# Side-chain swaps in a nanobody against an RNase P protein

The target is the ribonuclease P protein component from Pseudomonadota.

Target sequence: MDRLRQRADFVAVANGARASSPAFVLQGRARDDDGPIRVGFTVTKKNGTATERNRIRRRLRALIQRLDVIPMRPHHDYVLVGRRDALTRDFAAMLDDLRTALRRLDRQPAKSGRSQNNIKSGGNRN

Starting nanobody, numbered sequentially along the chain: QVQLVESGGGLVQVGGSLRLSCVVSGSVSFAGTIGWYRQAPGKRREMVADITGFGTTKYAGSVKGRFTISRDNAKKTSYLQMNNVKPEDTGVYYCRLFTLSSYWGQGTQVTVSS

The predicted pose of the binder on its target:
Amino acid sequence: MDRLRQRADFVAVANGARASSPAFVLQGRARDDDGPIRVGFTVTKKNGTATERNRIRRRLRALIQRLDVIPMRPHHDYVLVGRRDALTRDFAAMLDDLRTALRRLDRQPAKSGRSQNNIKSGGNRN
Amino acid sequence: QVQLVESGGGLVQVGGSLRLSCVVSGSVSFAGTIGWYRQAPGKRREMVADITGFGTTKYAGSVKGRFTISRDNAKKTSYLQMNNVKPEDTGVYYCRLFTLSSYWGQGTQVTVSS
């Protein structure tokens, strides 16, 4: 399992499927290649001080390390978007949240990573 | 020690059916996605079907409607039912268990004859 690193890939995943939970939002996107599962982590400045954001990232990375028994789809990129609740939420509860979020994504059709919104001019959908 | 052992391969006539099995043993959770892949001589290994731990399936276009993947979590086993087989289905079939570490089986040969 590799880390997602490129900004363009994070943008693509953000346009894919998503499932919210108290401590994070899980985003997922299928890729067209045979490469490994890649996981990225994002914590915006709104969620705390630099120290708090680093703690959120650490707790979310630990969550992924405990996922050896939780299904992820092959050839997918995933991003965990951290929320402040990840600072203090019980770790076992966060694991259950992640299982639930993965199940929700599994039930959704895979989306391409491209934005559908190009709604600019005229009559588009919103 | 994790082992994936495929079985059920062999010779099958065009239009016939064959069922492959993949048994997973050892110190590993069977909660991950199981995939079936195949490799024909001179070609790259390609995905045939996979099934998540939640039971959601996906198929390559070339086999959709003809092959069915399933899993029995209690037996740590995945099945690939191959119906209406074609010459292009000939190859070595591998199962793969997706965890944080990816595990492959040794493969089982399927040969489709006219």

Every structure and binding outcome here is a prediction, with no affinity measurement behind it.

## 1. F54L

The starting nanobody is our first reference. The model cannot place it reliably on the target, so Phe54 in CDR2 has no known partners when it is swapped for the smaller leucine. The mutant ranks worse. It also lacks a reliable pose, leaving no contacts to explain the drop.

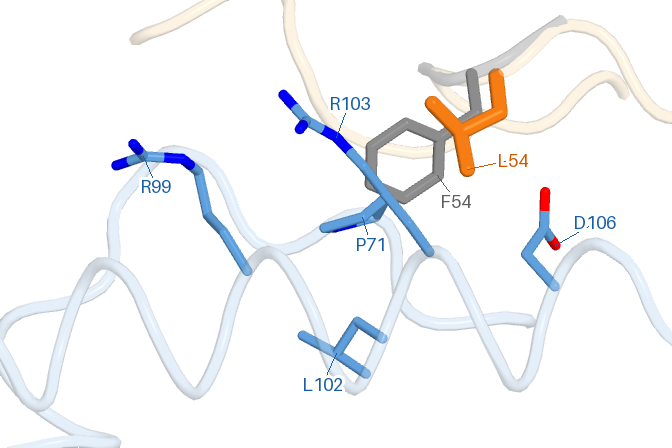
F54L with target Pro71, Leu102, Arg103 and Asp106, showing the old side chain in gray, the new one in orange and target residues in blue. The close-ups each come from a single predicted structure, whose polar contacts are dashed; the discussion ignores those that don't recur across predictions.

## 2. D50E

Asp50, another CDR2 residue without assignable contacts, becomes glutamate, which keeps the negative charge on a longer arm. The mutant ranks about level with the reference, which stays in place. Its position on the target is still unresolved, so this says little about the preferred length.

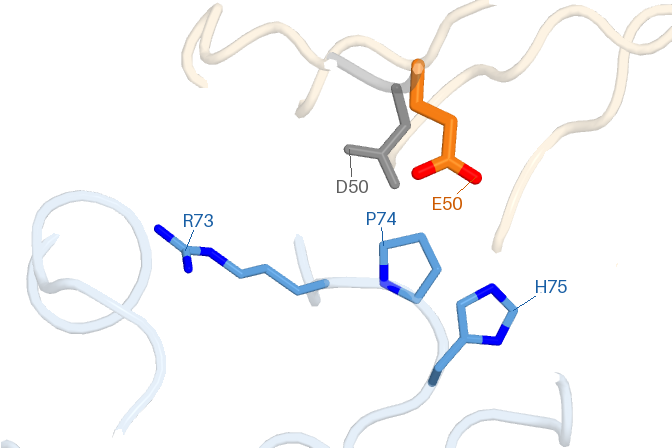
D50E beside target Arg73, Pro74 and His75.

## 3. S29P, T52G, F54L

Proline replaces Ser29 in CDR1, while CDR2 gives up Thr52 for glycine and Phe54 for leucine. None has known partners yet. By the model, this mutant is less likely to bind. No trustworthy pose emerges to show why, though F54L already ranks worse alone.

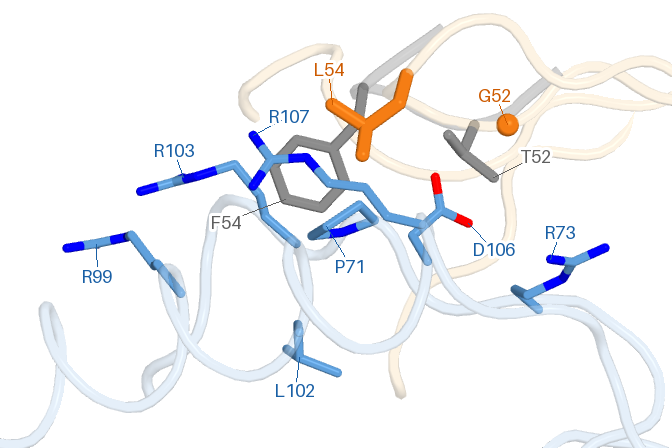
T52G and F54L with target Pro71, Arg73, Leu102, Arg103 and Asp106.

## 4. L100W

Leu100 in CDR3, likewise without defined contacts, grows into tryptophan. The swap is predicted to boost binding greatly, and the mutant becomes the reference.

There is now a credible pose, in which Trp100 lies against the target's Met1, Ile37, Val39, Ile64, Ile70 and Met72. These side chains are all hydrophobic. The broad indole ring probably covers more of them than leucine can, burying enough greasy surface to anchor the nanobody.

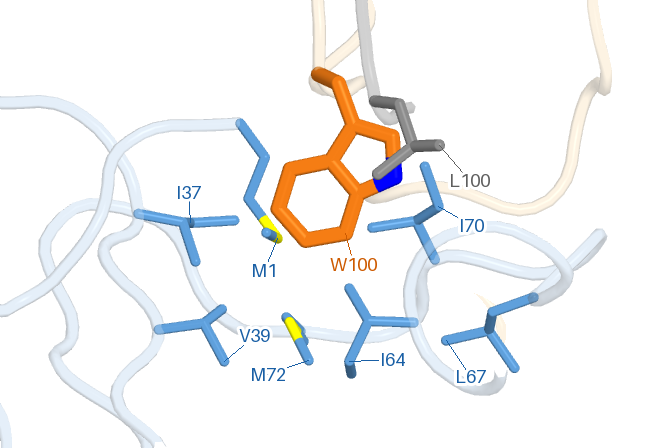
L100W among target Met1, Ile37, Val39, Ile64, Ile70 and Met72.

## 5. T52S, G53N, F98T

In CDR2, Thr52 rests against target Arg73 and Asp106 and hydrogen-bonds to the latter, while Gly53 makes no lasting contact. Phe98 in CDR3 leans on target Pro74. With serine, asparagine and threonine in their respective places, the mutant is expected to be a much weaker binder.

The pose shifts. Ser52 keeps the hydrogen bond but loses the packing, Asn53 meets target Val69, and Thr98 touches target Ile37 and Pro74. The nanobody even gains bonds: Ala31 to target Ile70, and Asp50 and Thr56 to target Arg73. Losing the methyl group at 52 may be costly, but these contacts do not readily explain so large a fall.

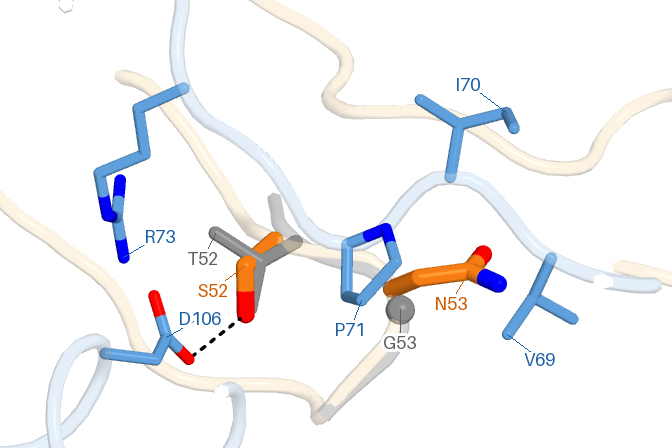
T52S and G53N with target Val69, Pro71, Arg73 and Asp106.

## 6. G53N, K58R, F98T

G53N and F98T return, this time with Thr52 intact and arginine replacing Lys58 in CDR2. Of the old residues, only Phe98 has a steady partner, target Pro74. The combination is expected to enhance affinity, and all three swaps pass into the new reference.

Asn53 contacts target Val69 and Pro71, and Thr98 contacts target Ile37 and Pro74. Arg58 lies against target Arg73 despite their shared charge, something flat guanidinium groups can tolerate. Again the nanobody's Ala31 pairs backbones with target Ile70, Asp50 forms a salt bridge with target Arg73, and the Thr56 backbone hydrogen-bonds to that arginine.

Since mutant 5 has those bonds too, the contrast probably comes from keeping Thr52, adding Arg58, or both.

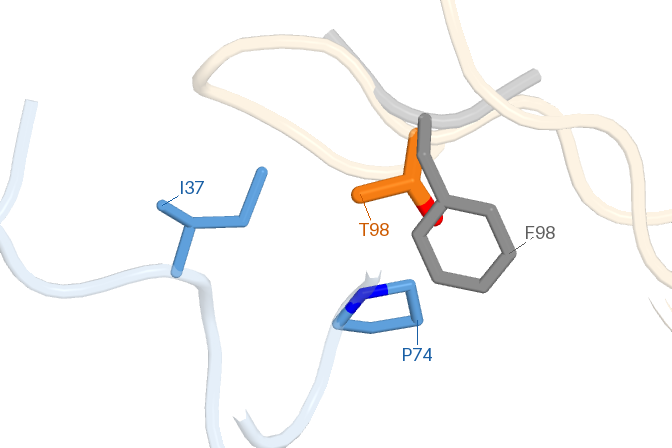
F98T beside target Ile37 and Pro74.

## 7. F54N

In the reference, Phe54 nestles between target Pro71 and the helix carrying Leu102, Arg103 and Asp106. Swapping it for asparagine is predicted to diminish binding sharply. The model no longer finds a dependable pose. A small polar amide is probably a poor substitute for a ring that covers proline, leucine and the nonpolar stem of an arginine.

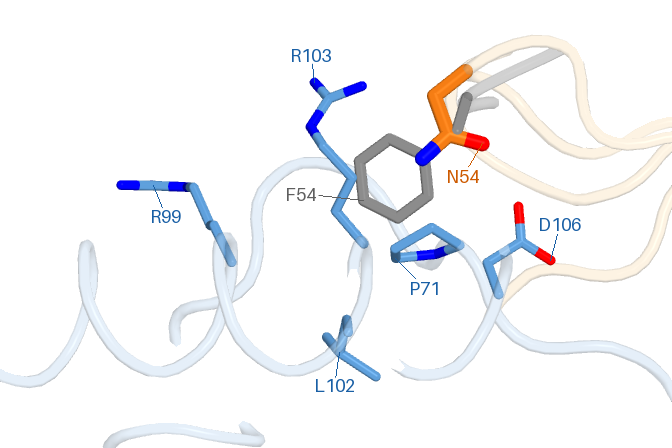
F54N overlaid on the reference pose, with target Pro71, Leu102, Arg103 and Asp106.

## 8. S29D, D50R, F54N

Here F54N is joined by S29D, at a serine with no stable target contact, and D50R, at the aspartate paired with target Arg73. The mutant ranks far worse and cannot be placed with confidence. Arginine at 50 would turn an attraction into a repulsion, but F54N alone already unsettles the pose, so the other swaps cannot be judged.

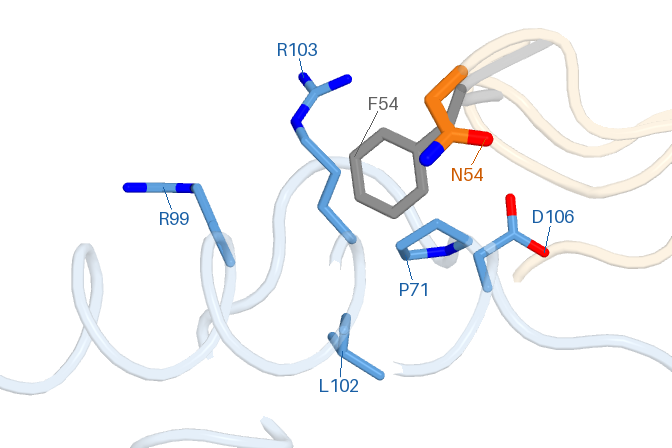
F54N laid onto the reference pose near target Pro71, Arg99, Leu102, Arg103 and Asp106.

## 9. F54L

Leucine is tested at 54 again, now that the phenylalanine has defined partners in target Pro71, Leu102, Arg103 and Asp106. The model finds this mutant far less likely to bind, and its placement becomes uncertain. Leucine is hydrophobic too, so greasiness alone seems insufficient. The site probably needs the size and flat face of the ring.

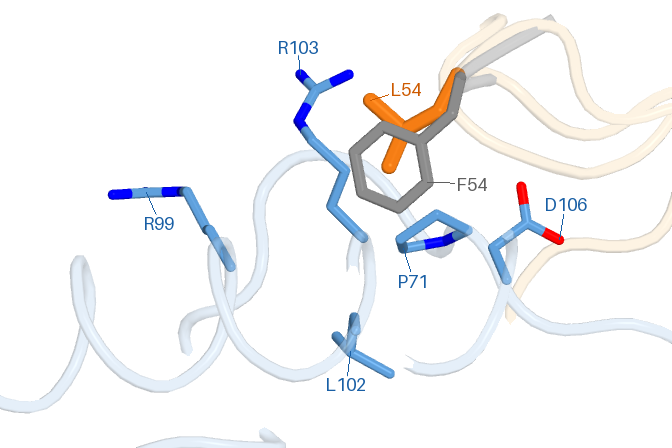
F54L superimposed on the reference pose, with target Pro71, Leu102, Arg103 and Asp106.

## 10. T57A

Thr57 in CDR2 only grazes target Arg73. Trimming it to alanine gives what is expected to be a stronger binder, and this mutant takes over as the reference.

Ala57 makes just as little contact, but its neighbor Arg58 gains a hydrogen bond to the backbone of target Asp106. The benefit may be indirect, with the smaller side chain letting the loop settle differently.

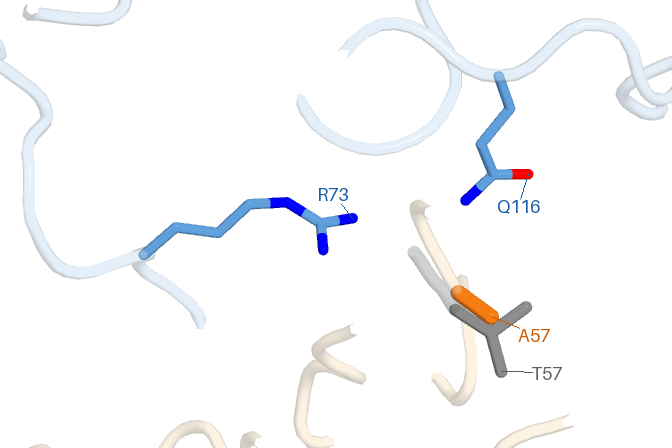
T57A with target Arg73 and Gln116.

## 11. Y59F, R96I, T99D

Tyr59 in CDR2 has no regular target partner. In CDR3, Arg96 hydrogen-bonds to the backbone of target Asp34 and Gly35 and rests on target Pro74, while Thr99 brushes target Ile37 and Ile70. Changing them to phenylalanine, isoleucine and aspartate is expected to reduce affinity substantially.

Neither Phe59 nor Ile96 holds a target contact, and Asp99 puts a charge against the target's hydrophobic Ile70. The nanobody's Tyr37 gains a hydrogen bond to target His75, but Thr33 stops packing against target Arg73 and Arg58 loses its bond to target Asp106. Both CDR3 swaps are plausible causes, though neither is tested alone.

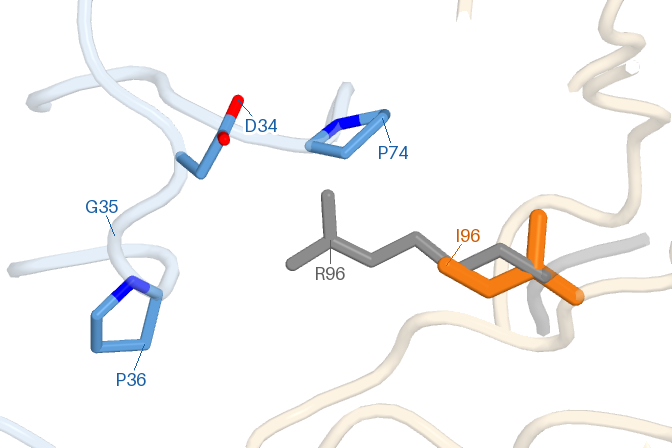
R96I beside target Asp34, Gly35, Pro36 and Pro74.

## 12. T33L, D50R, R58P

All three original residues touch target Arg73. Thr33 in CDR1 also contacts target Pro74 and hydrogen-bonds to the target's Met72 backbone. Asp50 supplies the salt bridge, and Arg58 reaches on to target Ala110 and the backbone of target Asp106 and Gln108.

The mutant ranks far below the reference, with no convincing pose. Leucine and proline cannot make those side-chain hydrogen bonds, and Arg50 would face a like charge. Any of these could contribute.

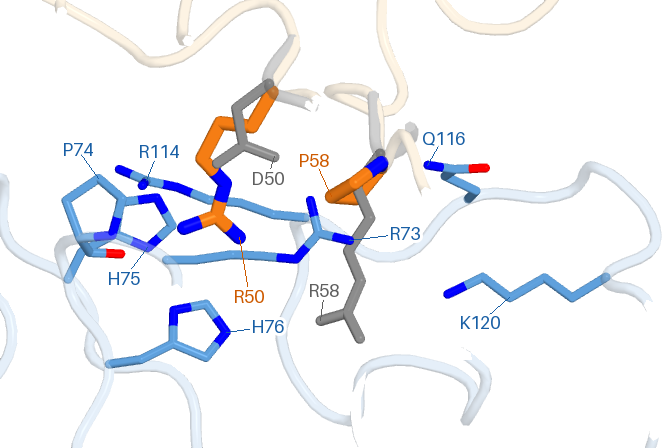
D50R and R58P overlaid on the reference pose, with target Arg73, Pro74, His75 and Arg114.

## 13. T33V, I51L, F54L

Valine replaces Thr33, removing the hydroxyl available to the target's Met72 backbone. Leucine replaces both Ile51, which skims target Arg73, and Phe54, which spans target Pro71 and the nearby helix. A much weaker binder is predicted.

Val33 touches target Pro71 and Pro74 but makes no hydrogen bond, and Leu51 has no steady contact. Leu54 keeps target Pro71 and Arg103 while losing Leu102 and Asp106, as might be expected of a side chain too small for the site. The nanobody's Thr52 and Arg58 also let go of target Asp106. Given mutant 9, F54L could account for much of the decline.

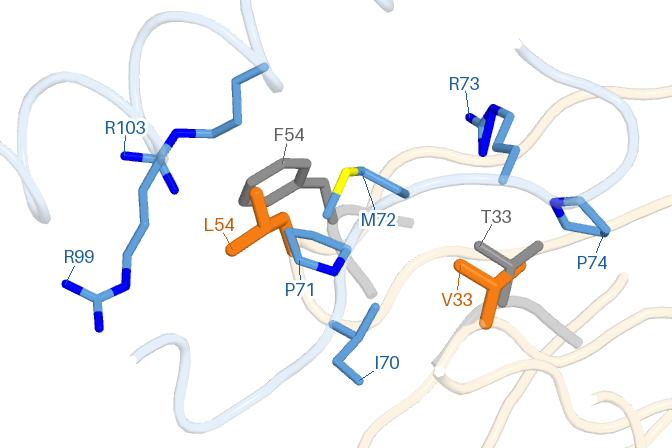
T33V and F54L with target Pro71, Met72, Arg73, Pro74 and Arg103.

## 14. G32D, D50G, Y59W

Gly32 in CDR1, in light contact with target Ile70, becomes aspartate. Asp50, the partner of target Arg73, becomes glycine, and Tyr59, which has no steady partner, becomes tryptophan. Together they are predicted to diminish binding severely, and the pose is no longer reliable. The missing salt bridge and a new charge near a hydrophobic residue are both suspects, but their effects cannot be separated.

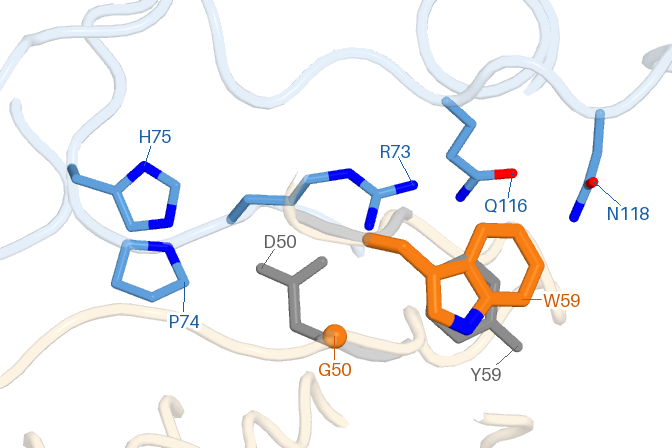
D50G and Y59W laid onto the reference pose, with target Arg73, Pro74, His75 and Gln116.

## 15. T52S, R58K, W100L

Thr52 and Arg58 both engage target Arg73 and Asp106, and Trp100 covers the hydrophobic patch. With serine, lysine and leucine in these positions, the mutant is much less likely to bind, by the model.

Ser52 again keeps only its hydrogen bond to target Asp106. Lys58 stays against target Arg73 but lacks arginine's bonds to the target backbone. Leu100 forms a backbone hydrogen bond with target Met1, yet packs only against that residue and target Ile70. The nanobody's Arg96 also loses its bond to target Gly35. Mutant 4 makes the missing tryptophan a likely major cause, though all three smaller side chains give something up.

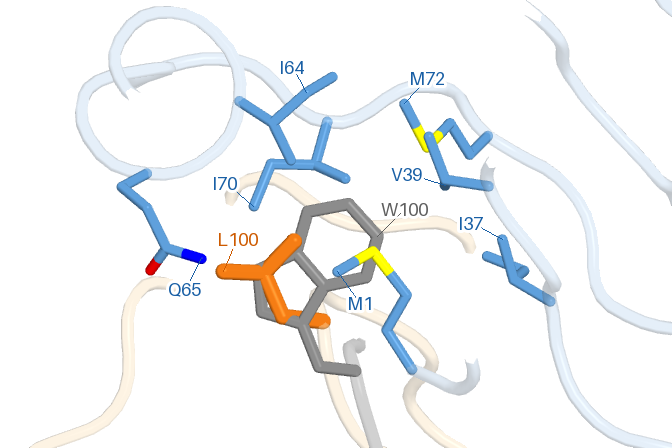
W100L among target Met1, Ile37, Val39, Ile64, Ile70 and Met72.

## 16. F54P

Proline takes the place of Phe54 against target Pro71, Leu102, Arg103 and Asp106. The swap is expected to reduce affinity steeply, and the model cannot settle on a pose. Proline's small ring folds back onto the backbone, so it probably cannot span the site and may also distort CDR2.

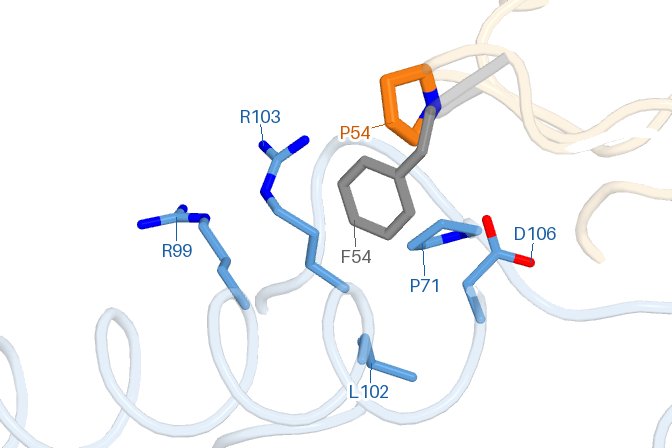
F54P superimposed on the reference pose, with target Pro71, Leu102, Arg103 and Asp106.

## 17. N53G

Asn53, which rests on target Val69, reverts to glycine. The mutant ranks far worse. Gly53 makes only glancing contact with that valine, and neighboring Phe54 loses its contact with target Asp106. Asparagine seems to matter both for its own packing and for steadying the loop that presents the ring.

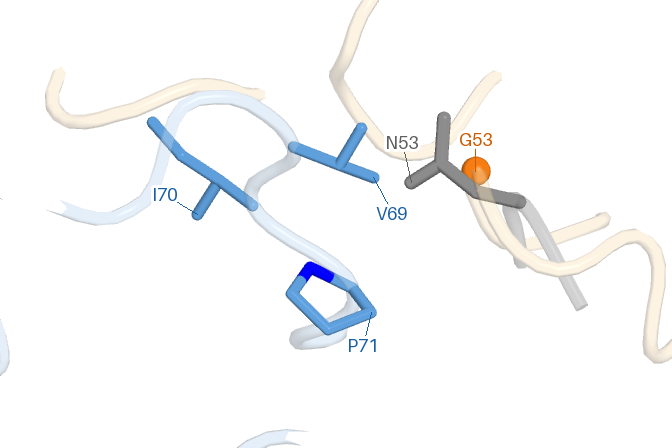
N53G beside target Val69, Ile70 and Pro71.

## What the predictions favor

The best design overall is mutant 10, which carries G53N, T57A, K58R, F98T and L100W. It ranks far above the starting nanobody and has a confidently predicted interface.

Final sequence: QVQLVESGGGLVQVGGSLRLSCVVSGSVSFAGTIGWYRQAPGKRREMVADITNFGTARYAGSVKGRFTISRDNAKKTSYLQMNNVKPEDTGVYYCRLTTWSSYWGQGTQVTVSS

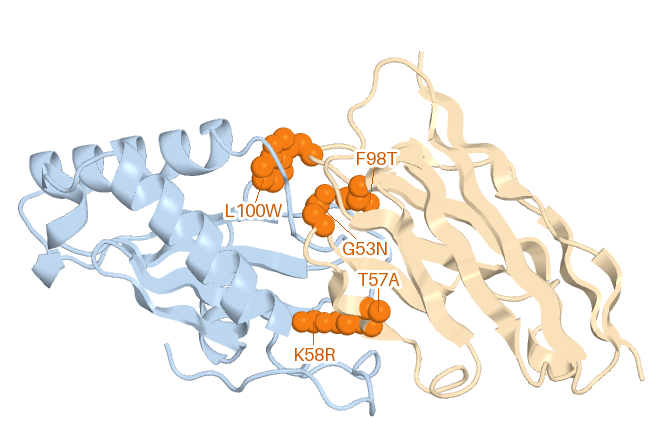
The final complex, with the target pale blue, the nanobody pale orange and side chains that differ from the start as orange spheres.

The predictions favor two aromatic anchors on the nanobody. Trp100 covers the target's hydrophobic patch around Ile37, Val39, Ile64 and Ile70, while Phe54 lies between target Pro71 and the Leu102 to Asp106 stretch of helix. Leucine ranks lower at both positions, as do asparagine and proline at 54.

Around the anchors, the favored design is polar. Asp50 complements target Arg73, Thr52 and Thr56 hydrogen-bond to target Asp106, and Arg58 reaches the target backbone at Asp106 and Gln108. The nanobody's Ala31, Thr33 and Arg96 also bond to the target backbone, and framework Arg45 forms a salt bridge with target Asp34. Thr98 lies against target Ile37 and Pro74, though its own contribution is never isolated. Single swaps do support asparagine over glycine at 53, against target Val69, and alanine over threonine at 57.

The clearest things to avoid are shrinking either anchor and removing the side chain at 53. More tentatively, since the evidence comes from combined swaps, the predictions disfavor losing the acid at 50, trimming Thr52 to serine, removing the hydrogen-bonding groups at 33, 58 and 96, and placing a charge beside target Ile70.